The target is an aspartate/glutamate/uridylate kinase domain-containing protein from Methyloceanibacter.

Target sequence: MNAPLPTSASRRHASAARPAVVKLGGSVVRAGTLNGWLDVIADAQRPIVLVPGGGALADEVRDCQRQLGFGDVTAHRMALLAMDQLAWAIAGMRPGYEVGTAVEDLCATLQRGLIAVWAPPRWSRTGRISKRRGG

Starting nanobody, numbered sequentially along the chain: QVQLQESGGGLVQPGGSLRLSCAASGSIESINLVGWYRQAPGKQREQVATITKRNRRGYADSVKGRFTISRDNAKNTVYLQMNSLKPEDTAVYYCNAANLDDNGRPERSWGQGTQVTVSS

Predicted complex (target, then binder):
């Protein structure tokens, strides 16, 4: 007497309740296809969490590193921040895209039928509080 | 993964017209987005026109009013009608299919490209 397997309509409703995570790396931006992918994502009619790469902004980190001479750890941190910059750019380009940092933010965005653009914390909130003095 | 074949490129005088075709190896009705892109020598590839699964169309500002994208699901083909062609439209034109799979992973396919030359 177990429940039958979902029908195609029921499966579509269950699938729509489970978010897809879409990663758009820097190559997507460099290939000039970002706007097309944003149209695909908006047209998908399912919950989506978007994880953007840094694109051209991250490329500039390498140029800055060459010119200013800072190390790879610093360059890595800057590249993570460039991903956040692209996240905000996407939200500014398109209605229906909303940046979130915590899982709760993402869930709230998805419940409103919007696309969640994930900009996870690059420093923990406790890590920021524990930041070394005289840095 | 869908395979794409472009055709319809060629040499045309300024003010002329061409129609590009992008034939897909499978059903285009299920493809989330099909688009035309172009790349001129020494320039970055740029989006020209796109059409989504739900027939939302997008155009680059440089081609609005002159180019029209359409699709024929029965023929599994996407078209780009190019009117009032200018020398600046000279490029290799590529067809691209973009999909998200059931897990949300991006998939894309490019055609081989077709040359369009607009020359006096």
């Amino acid at each position: 007497m177990n429940a039958p397997l979902p029908t195609s309509a029921s499966r579509r409703h269950a699938s729509a309740a489970r978010p897809a995570v879409v990663k758009l790396g820097g190559s997507v931006v460099r290939a000039g296809t970002l706007n097309g992918w944003l149209d695909v994502i908006a047209d998908a009619q399912r919950p989506i969490v978007l994880v953007p790469g840094g694109g051209a902004l991250a490329d500039e980190v390498r140029d800055c590193q060459r010119q200013l001479g800072f190390g790879d750890v610093t360059a890595h941190r800057m590249a993570l921040l460039a991903m956040d910059q692209l996240a905000w750019a996407i939200a500014g380009m398109r209605p229906g895209y909303e940046v979130g940092t915590a899982v709760e933010d993402l869930c709230a965005t998805l419940q409103r039928g919007l696309i969640a653009v994930w900009a996870p914390p690059r420093w923990s909130r406790t890590g920021r509080i524990s930041k070394r003095r005289g840095g | 993964q869908v395979q794409l074949q472009e055709s319809g490129g060629g040499l045309v005088q300024p003010g002329g017209s061409l129609r590009l075709s992008c034939a897909a190896s499978g059903s285009i009705e299920s493809i989330n987005l099909v688009g035309w892109y172009r790349q001129a020598p020494g320039k970055q590839r740029e989006q020209v026109a796109t059409i989504t699964k739900r027939n939302r169309r997008g155009y680059a500002d440089s081609v609005k009013g002159r180019f029209t994208i359409s699709r024929d699901n029965a023929k599994n083909t996407v078209y780009l009608q190019m009117n009032s062609l200018k020398p600046e439209d000279t490029a290799v034109y590529y067809c691209n299919a973009a999909n998200l799979d059931d897990n949300g992973r991006p998939e894309r396919s490019w055609g081989q490209g077709t040359q369009v030359t607009v020359s006096s």

All structures and binding outcomes here come from computer prediction, not from measurement.

The first step edits the starting nanobody, our initial baseline. Its R54, in CDR2, makes a salt bridge with target D43 and hydrogen bonds to D43 and Q45, while G104, in CDR3, grazes target V21 and V22. How would R54Y with G104K change engagement with the target? Predicted engagement weakens, and the model cannot place the variant reliably. Losing arginine's charge pairing is a plausible cause, though either edit could be responsible.

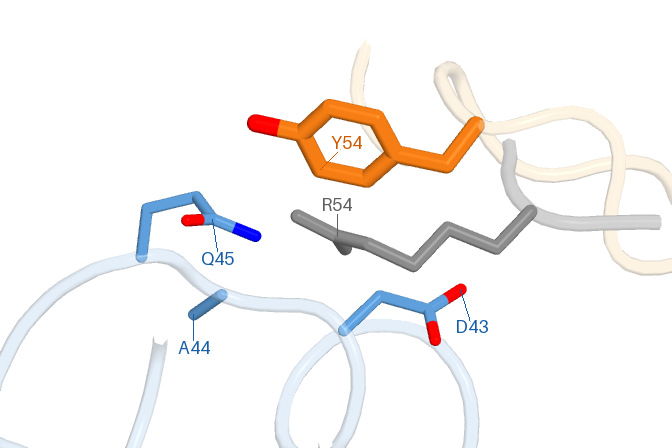
R54Y near target D43, A44 and Q45, with the old side chain gray, the new one orange and target residues blue. Each close-up shows one of several predicted models, with close polar atoms joined by dashes; a bond that most other predictions lack is treated as absent in the text.

Binder L33, in CDR1, rests against G36 and V40 on a target helix. Is L33F a gain-of-affinity edit? No, predicted affinity falls sharply, and no dependable binding position emerges. The rigid ring is probably too bulky so close to the helix.

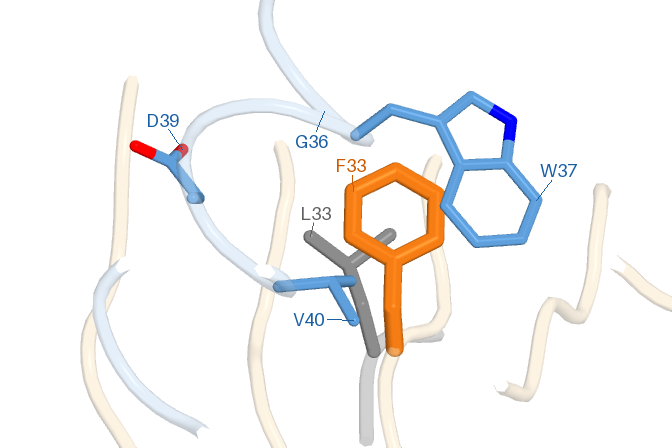
L33F with target G36, W37, D39 and V40.

In CDR3, A98 sits against target W37, while D102 has no lasting contact. If the A98V, D102E variant were made, would it lose grip? Yes, its predicted grip loosens, and its placement becomes uncertain. Valine's branching near the backbone may fit poorly, but this step cannot separate the edits.

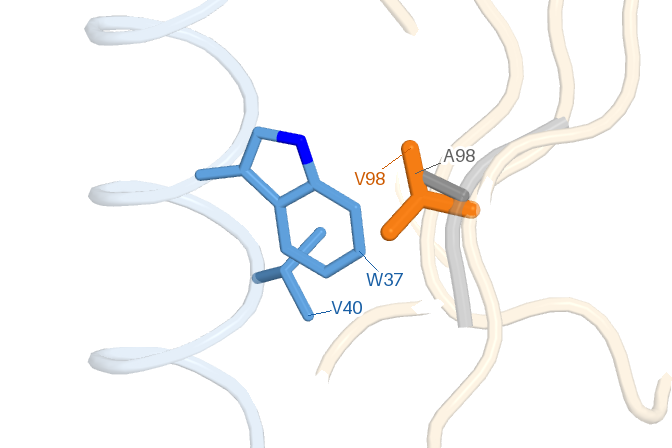
A98V laid onto the earlier pose, beside target W37 and V40.

P106, also in CDR3, leans on target W37. True or false: P106W would outperform the baseline. False, it is predicted to underperform, with no trustworthy arrangement of the complex. Tryptophan may crowd the site or remove a loop shape that proline maintains.

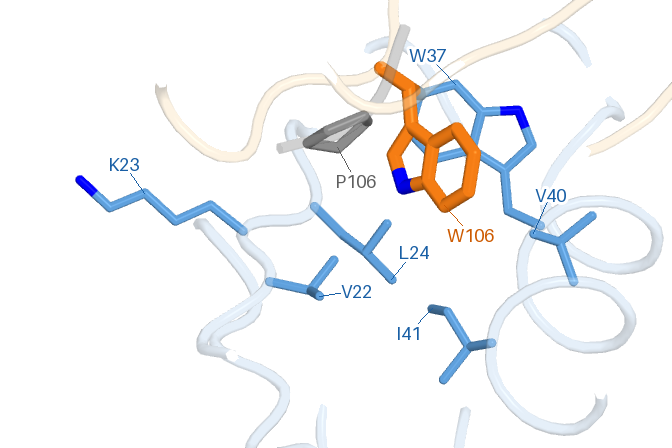
P106W among target V22, L24, W37 and V40.

Back in CDR1, N32 lies against target V40, and L33 against G36 and V40. How would N32S with L33A change engagement? Predicted engagement strengthens, and this pair becomes the baseline. S32 keeps the V40 contact, A33 only brushes it, and the backbone of binder R54 gains a hydrogen bond to target D43. Smaller side chains may let the binder settle closer, though neither edit is tested alone.

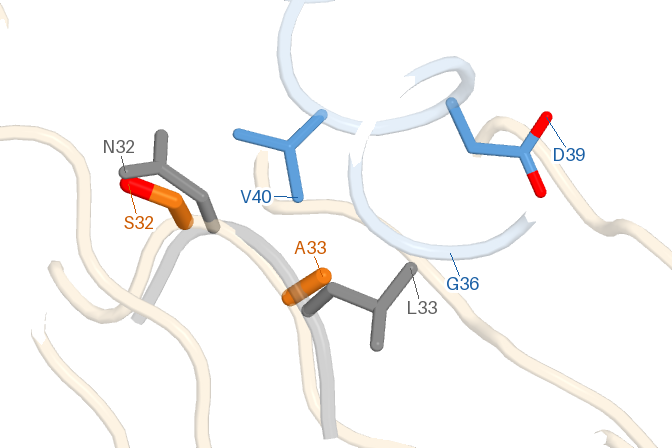
N32S and L33A facing target G36, D39 and V40.

S32 now meets target V40, while T52 in CDR2 nestles against target D39 and D43 and hydrogen-bonds to D43. Does S32Y with T52H raise affinity? No, predicted affinity drops steeply, and the model finds no convincing fit. Either ring could crowd the helix, and histidine may not reproduce threonine's hydrogen bond.

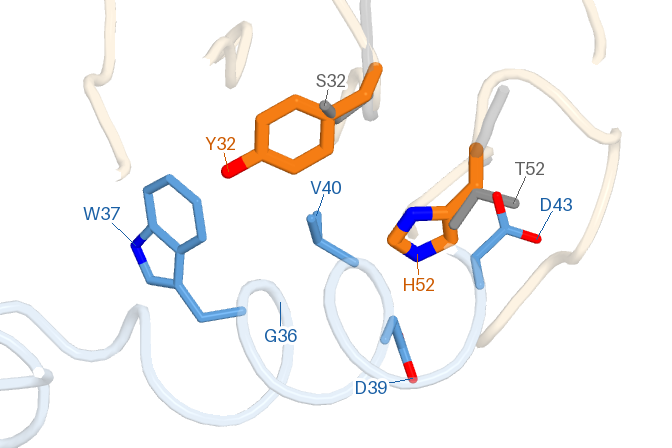
S32Y and T52H laid onto the earlier pose, near target D39, V40 and D43.

N99, in CDR3, just reaches target W37. Would N99W lose grip? Yes, its modelled grip loosens. Tryptophan still only skims W37, and hydrogen bonds disappear between binder D102's backbone and target R46, and between binder R108 and target T33. The added bulk may shift the loop without adding useful packing.

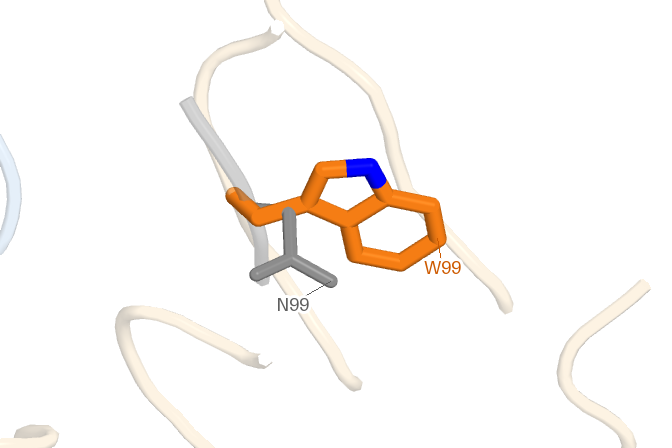
N99W, with no target residue close enough to be drawn.

G104 lightly touches A20, V21 and V22 on a target strand. True or false: G104A would beat the baseline. False, the two are predicted to roughly tie, so the baseline stays. Alanine rests on target A20 and binder R108 meets target W37, apparently to little net effect.

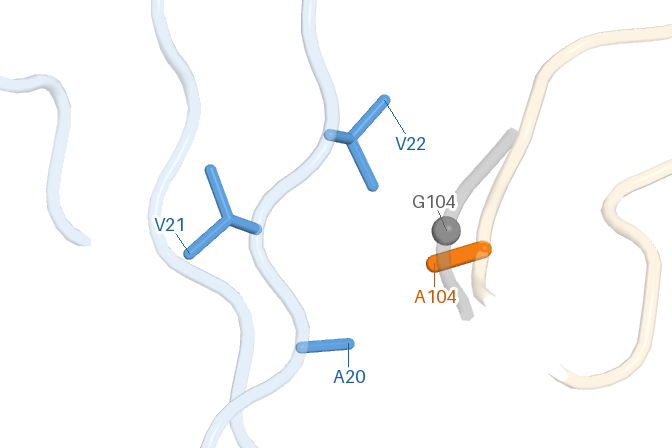
G104A beside target A20, V21 and V22.

I31, in CDR1, has no stable target contact, and N99 grazes target W37. How would I31D with N99W change engagement? Predicted engagement strengthens, and both edits are carried forward. D31 lies against target A44 and forms a salt bridge with R46, which also bonds to binder D101's backbone. W99 stays marginal, while binder S32's packing with target V40 and binder R108's bond to target T33 are lost. Since N99W alone hurts this same baseline, the new charge pair probably drives the gain.

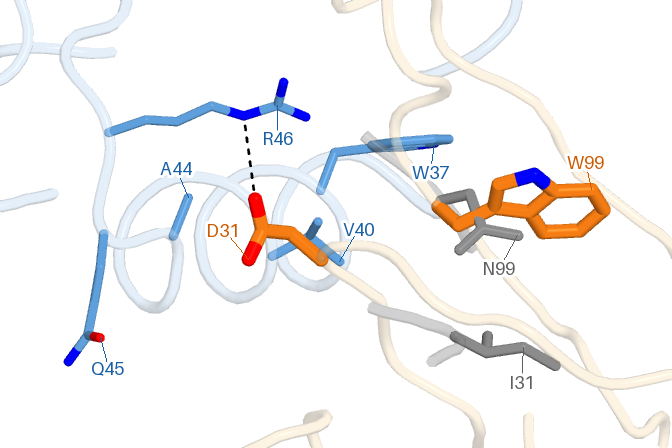
I31D and N99W near target W37, A44 and R46, with the old binder laid onto the new pose.

Binder A98 offers target W37 just a methyl group. Is A98L a gain-of-affinity edit? Yes, predicted affinity improves, and it joins the baseline. Leucine spreads across target T33, G36 and W37. Filling this largely nonpolar patch seems to outweigh losing the bond from binder D101 to target R46.

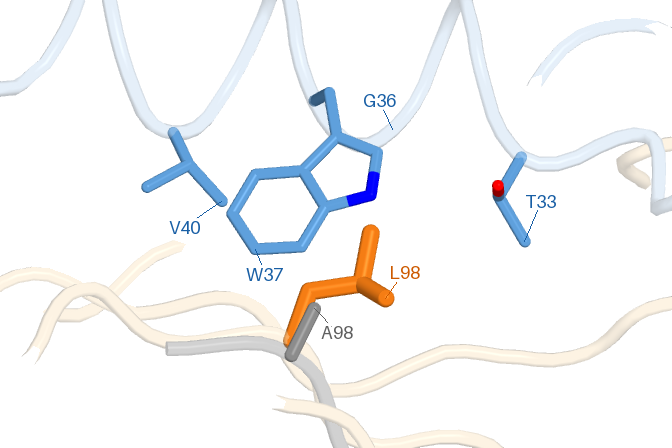
A98L with target T33, G36, W37 and V40.

G58, in CDR2, makes glancing contact with target D39. Would G58D loosen the grip? No, the predicted grip stays about the same, and the edit is not kept. Aspartate forms a salt bridge with target R94 but also presses against the negative D39, so attraction and repulsion may cancel.

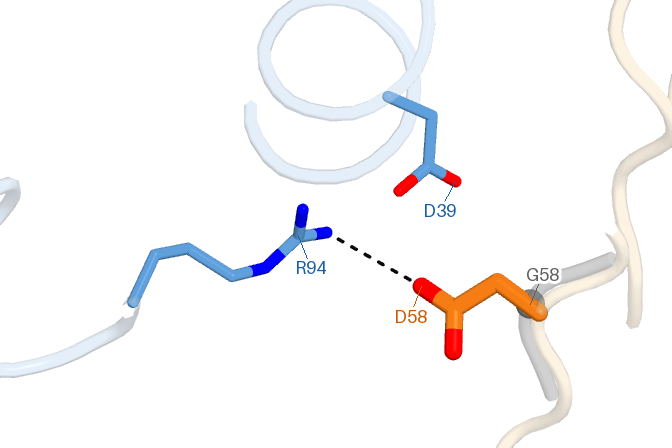
G58D with target D39 and R94.

K53, in the same loop, brushes target D43. True or false: K53S would outperform the baseline. False, the prediction is a near tie, and K53 stays. Serine makes no lasting contact. Binder R56 gains a salt bridge with target D43 and binder D101 regains its bond to R46, but binder R54 gives up hydrogen bonds to D43 and Q45. This looks like an even trade.

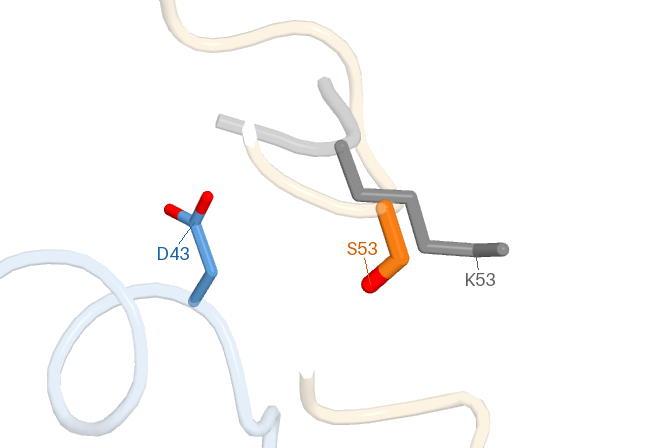
K53S near target D43.

Binder T52 holds target D39 and D43, and L98 covers target T33, G36 and W37. How would T52V with L98K change engagement? Predicted engagement weakens greatly. The binder takes a different position, with V52 against target G96 and K98 faintly touching target P95 and E98. Removing a hydrogen-bonding hydroxyl or putting a charge on a nonpolar patch could each undo the original fit.

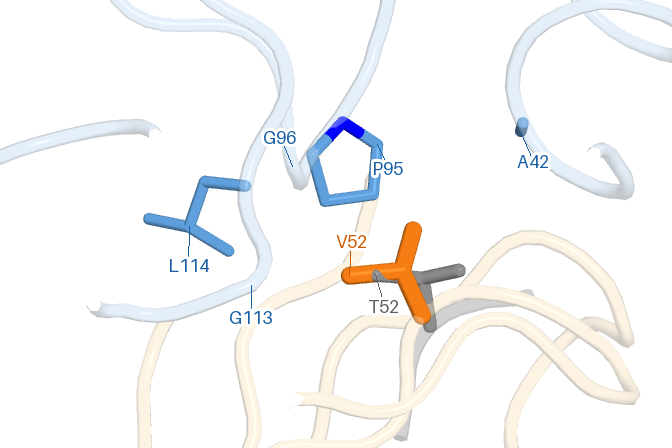
T52V near target P95 and G96, with the old binder laid onto the new pose.

N103, in CDR3, has no regular partner on the target. Does N103K improve affinity? No, predicted affinity is essentially unchanged, and the baseline stands. Lysine only skims target V21, suggesting that this position contributes little.

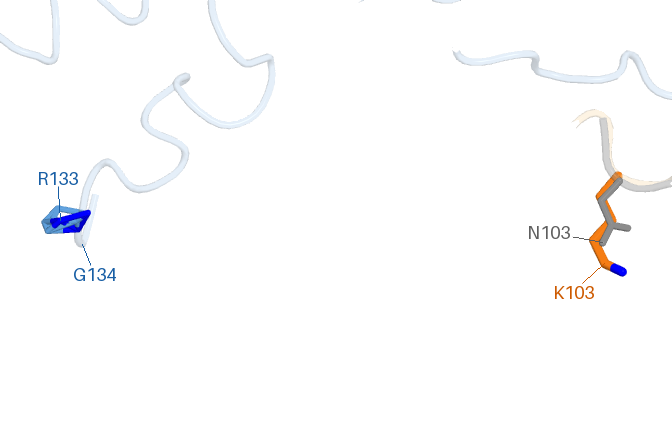
N103K with target R133 and G134.

In the present baseline, G104 grazes target V21, V22 and R46. Would G104A lose grip here? No, its predicted grip tightens, and the edit is kept. Alanine adds just a light touch on target A20, so contacts do not explain the gain well. It may steady the loop in a way that matters only alongside the edits adopted since its earlier tie.

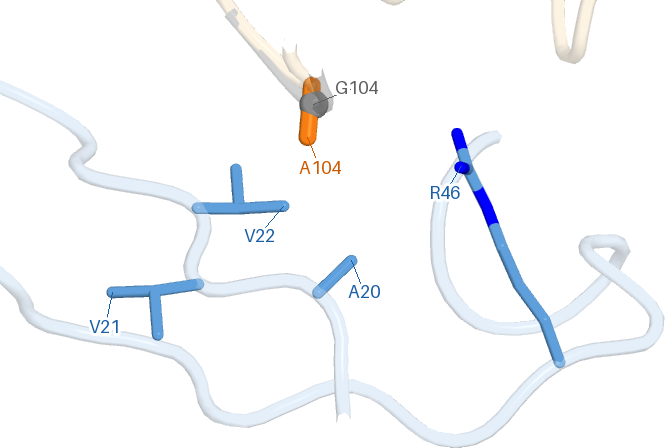
G104A near target A20, V21, V22 and R46.

Binder L98 lies across target T33, G36 and W37, and P106 sits against target L24 and W37. True or false: L98I with P106W would beat the baseline. False, it is predicted to fall far short, with no reliable placement. P106W hurts on its own in an earlier step, so it is a likely contributor. Isoleucine's share is unknown.

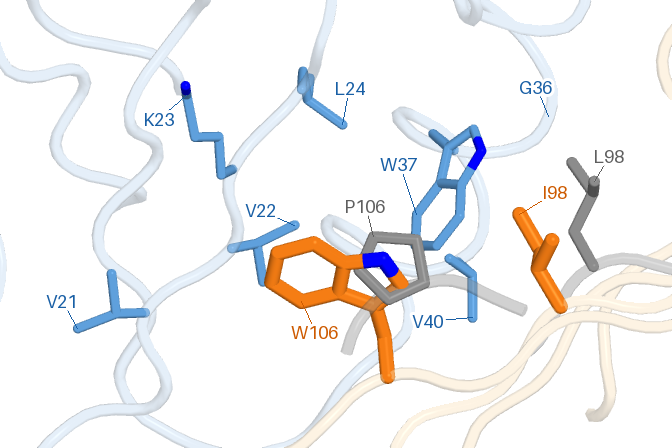
L98I and P106W among target V22, L24, G36 and W37.

Binder K53 remains at the fringe of target D43. How would K53R change engagement? Predicted engagement hardly moves, and the edit is dropped. Arginine makes the same faint contact. With serine also tolerated, charge here seems to matter little.

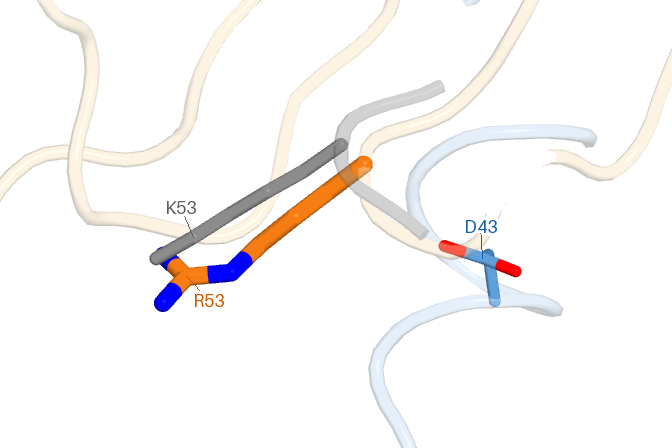
K53R near target D43.

S32 now only brushes target V40, while R56 in CDR2 skims target D39, A42 and D43. Is S32T with R56K a gain in affinity? No, predicted affinity declines, and the baseline stays. T32 still grazes V40, K56 lies near the likewise positive target R94, and binder L100 loses its packing with target W37 and V40. Repulsion or threonine's extra bulk may shift the binder, but the edits are not separated.

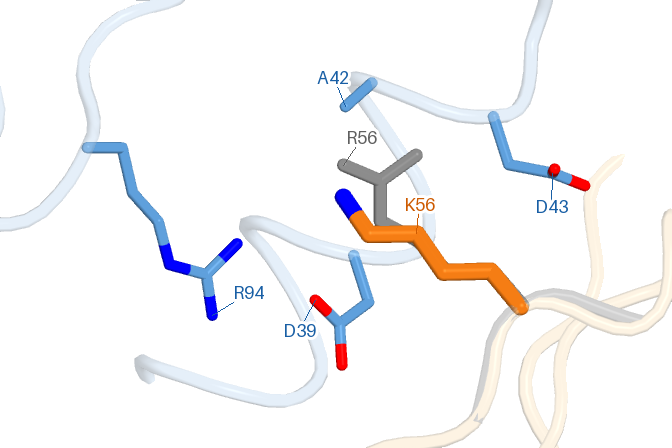
R56K near target D39, D43 and R94, with the old binder laid onto the new pose.

The best design overall carries I31D, N32S, L33A, A98L, N99W and G104A. It is predicted to bind far better than the start, with a confidently modelled interface.

Final nanobody: QVQLQESGGGLVQPGGSLRLSCAASGSIESDSAVGWYRQAPGKQREQVATITKRNRRGYADSVKGRFTISRDNAKNTVYLQMNSLKPEDTAVYYCNALWLDDNARPERSWGQGTQVTVSS

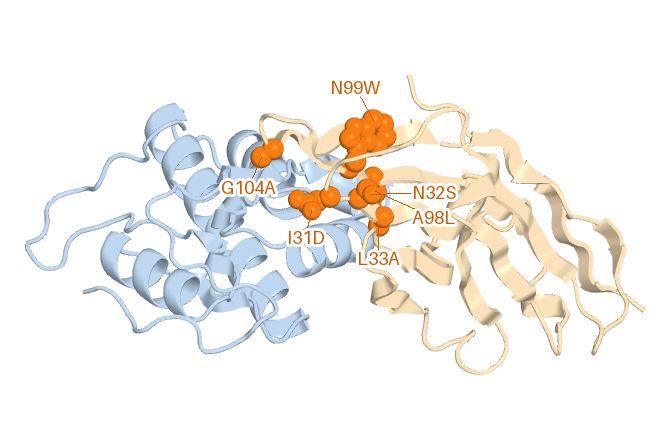
The final complex, with the target pale blue, the binder pale orange and side chains that differ from the start as orange spheres.

The predictions favor a nonpolar core with polar contacts beside it. Binder L98, L100 and P106 surround target W37 and extend to V22, L24, T33, G36 and V40. Framework Y37 and W110 rest on target T33, and framework Q47 bonds to the backbone of target G36. On the acidic part of the helix, binder T50 hydrogen-bonds to D39, while T52 and R54 hold D43, so small hydroxyl side chains and an arginine appear to suit this region. An acidic residue at binder position 31 pairs with target R46.

The predictions also favor small residues at binder positions 32 and 33, leucine at 98 and, in the final context, alanine at 104. Positions 53 and 103 tolerate the changes tried, and W99 shows no benefit of its own. Avoid large rings at 33 and 106. Be wary of replacing T52 or R54, putting a charge at 98, or bringing a positive charge near target R94, though those warnings rest on paired edits.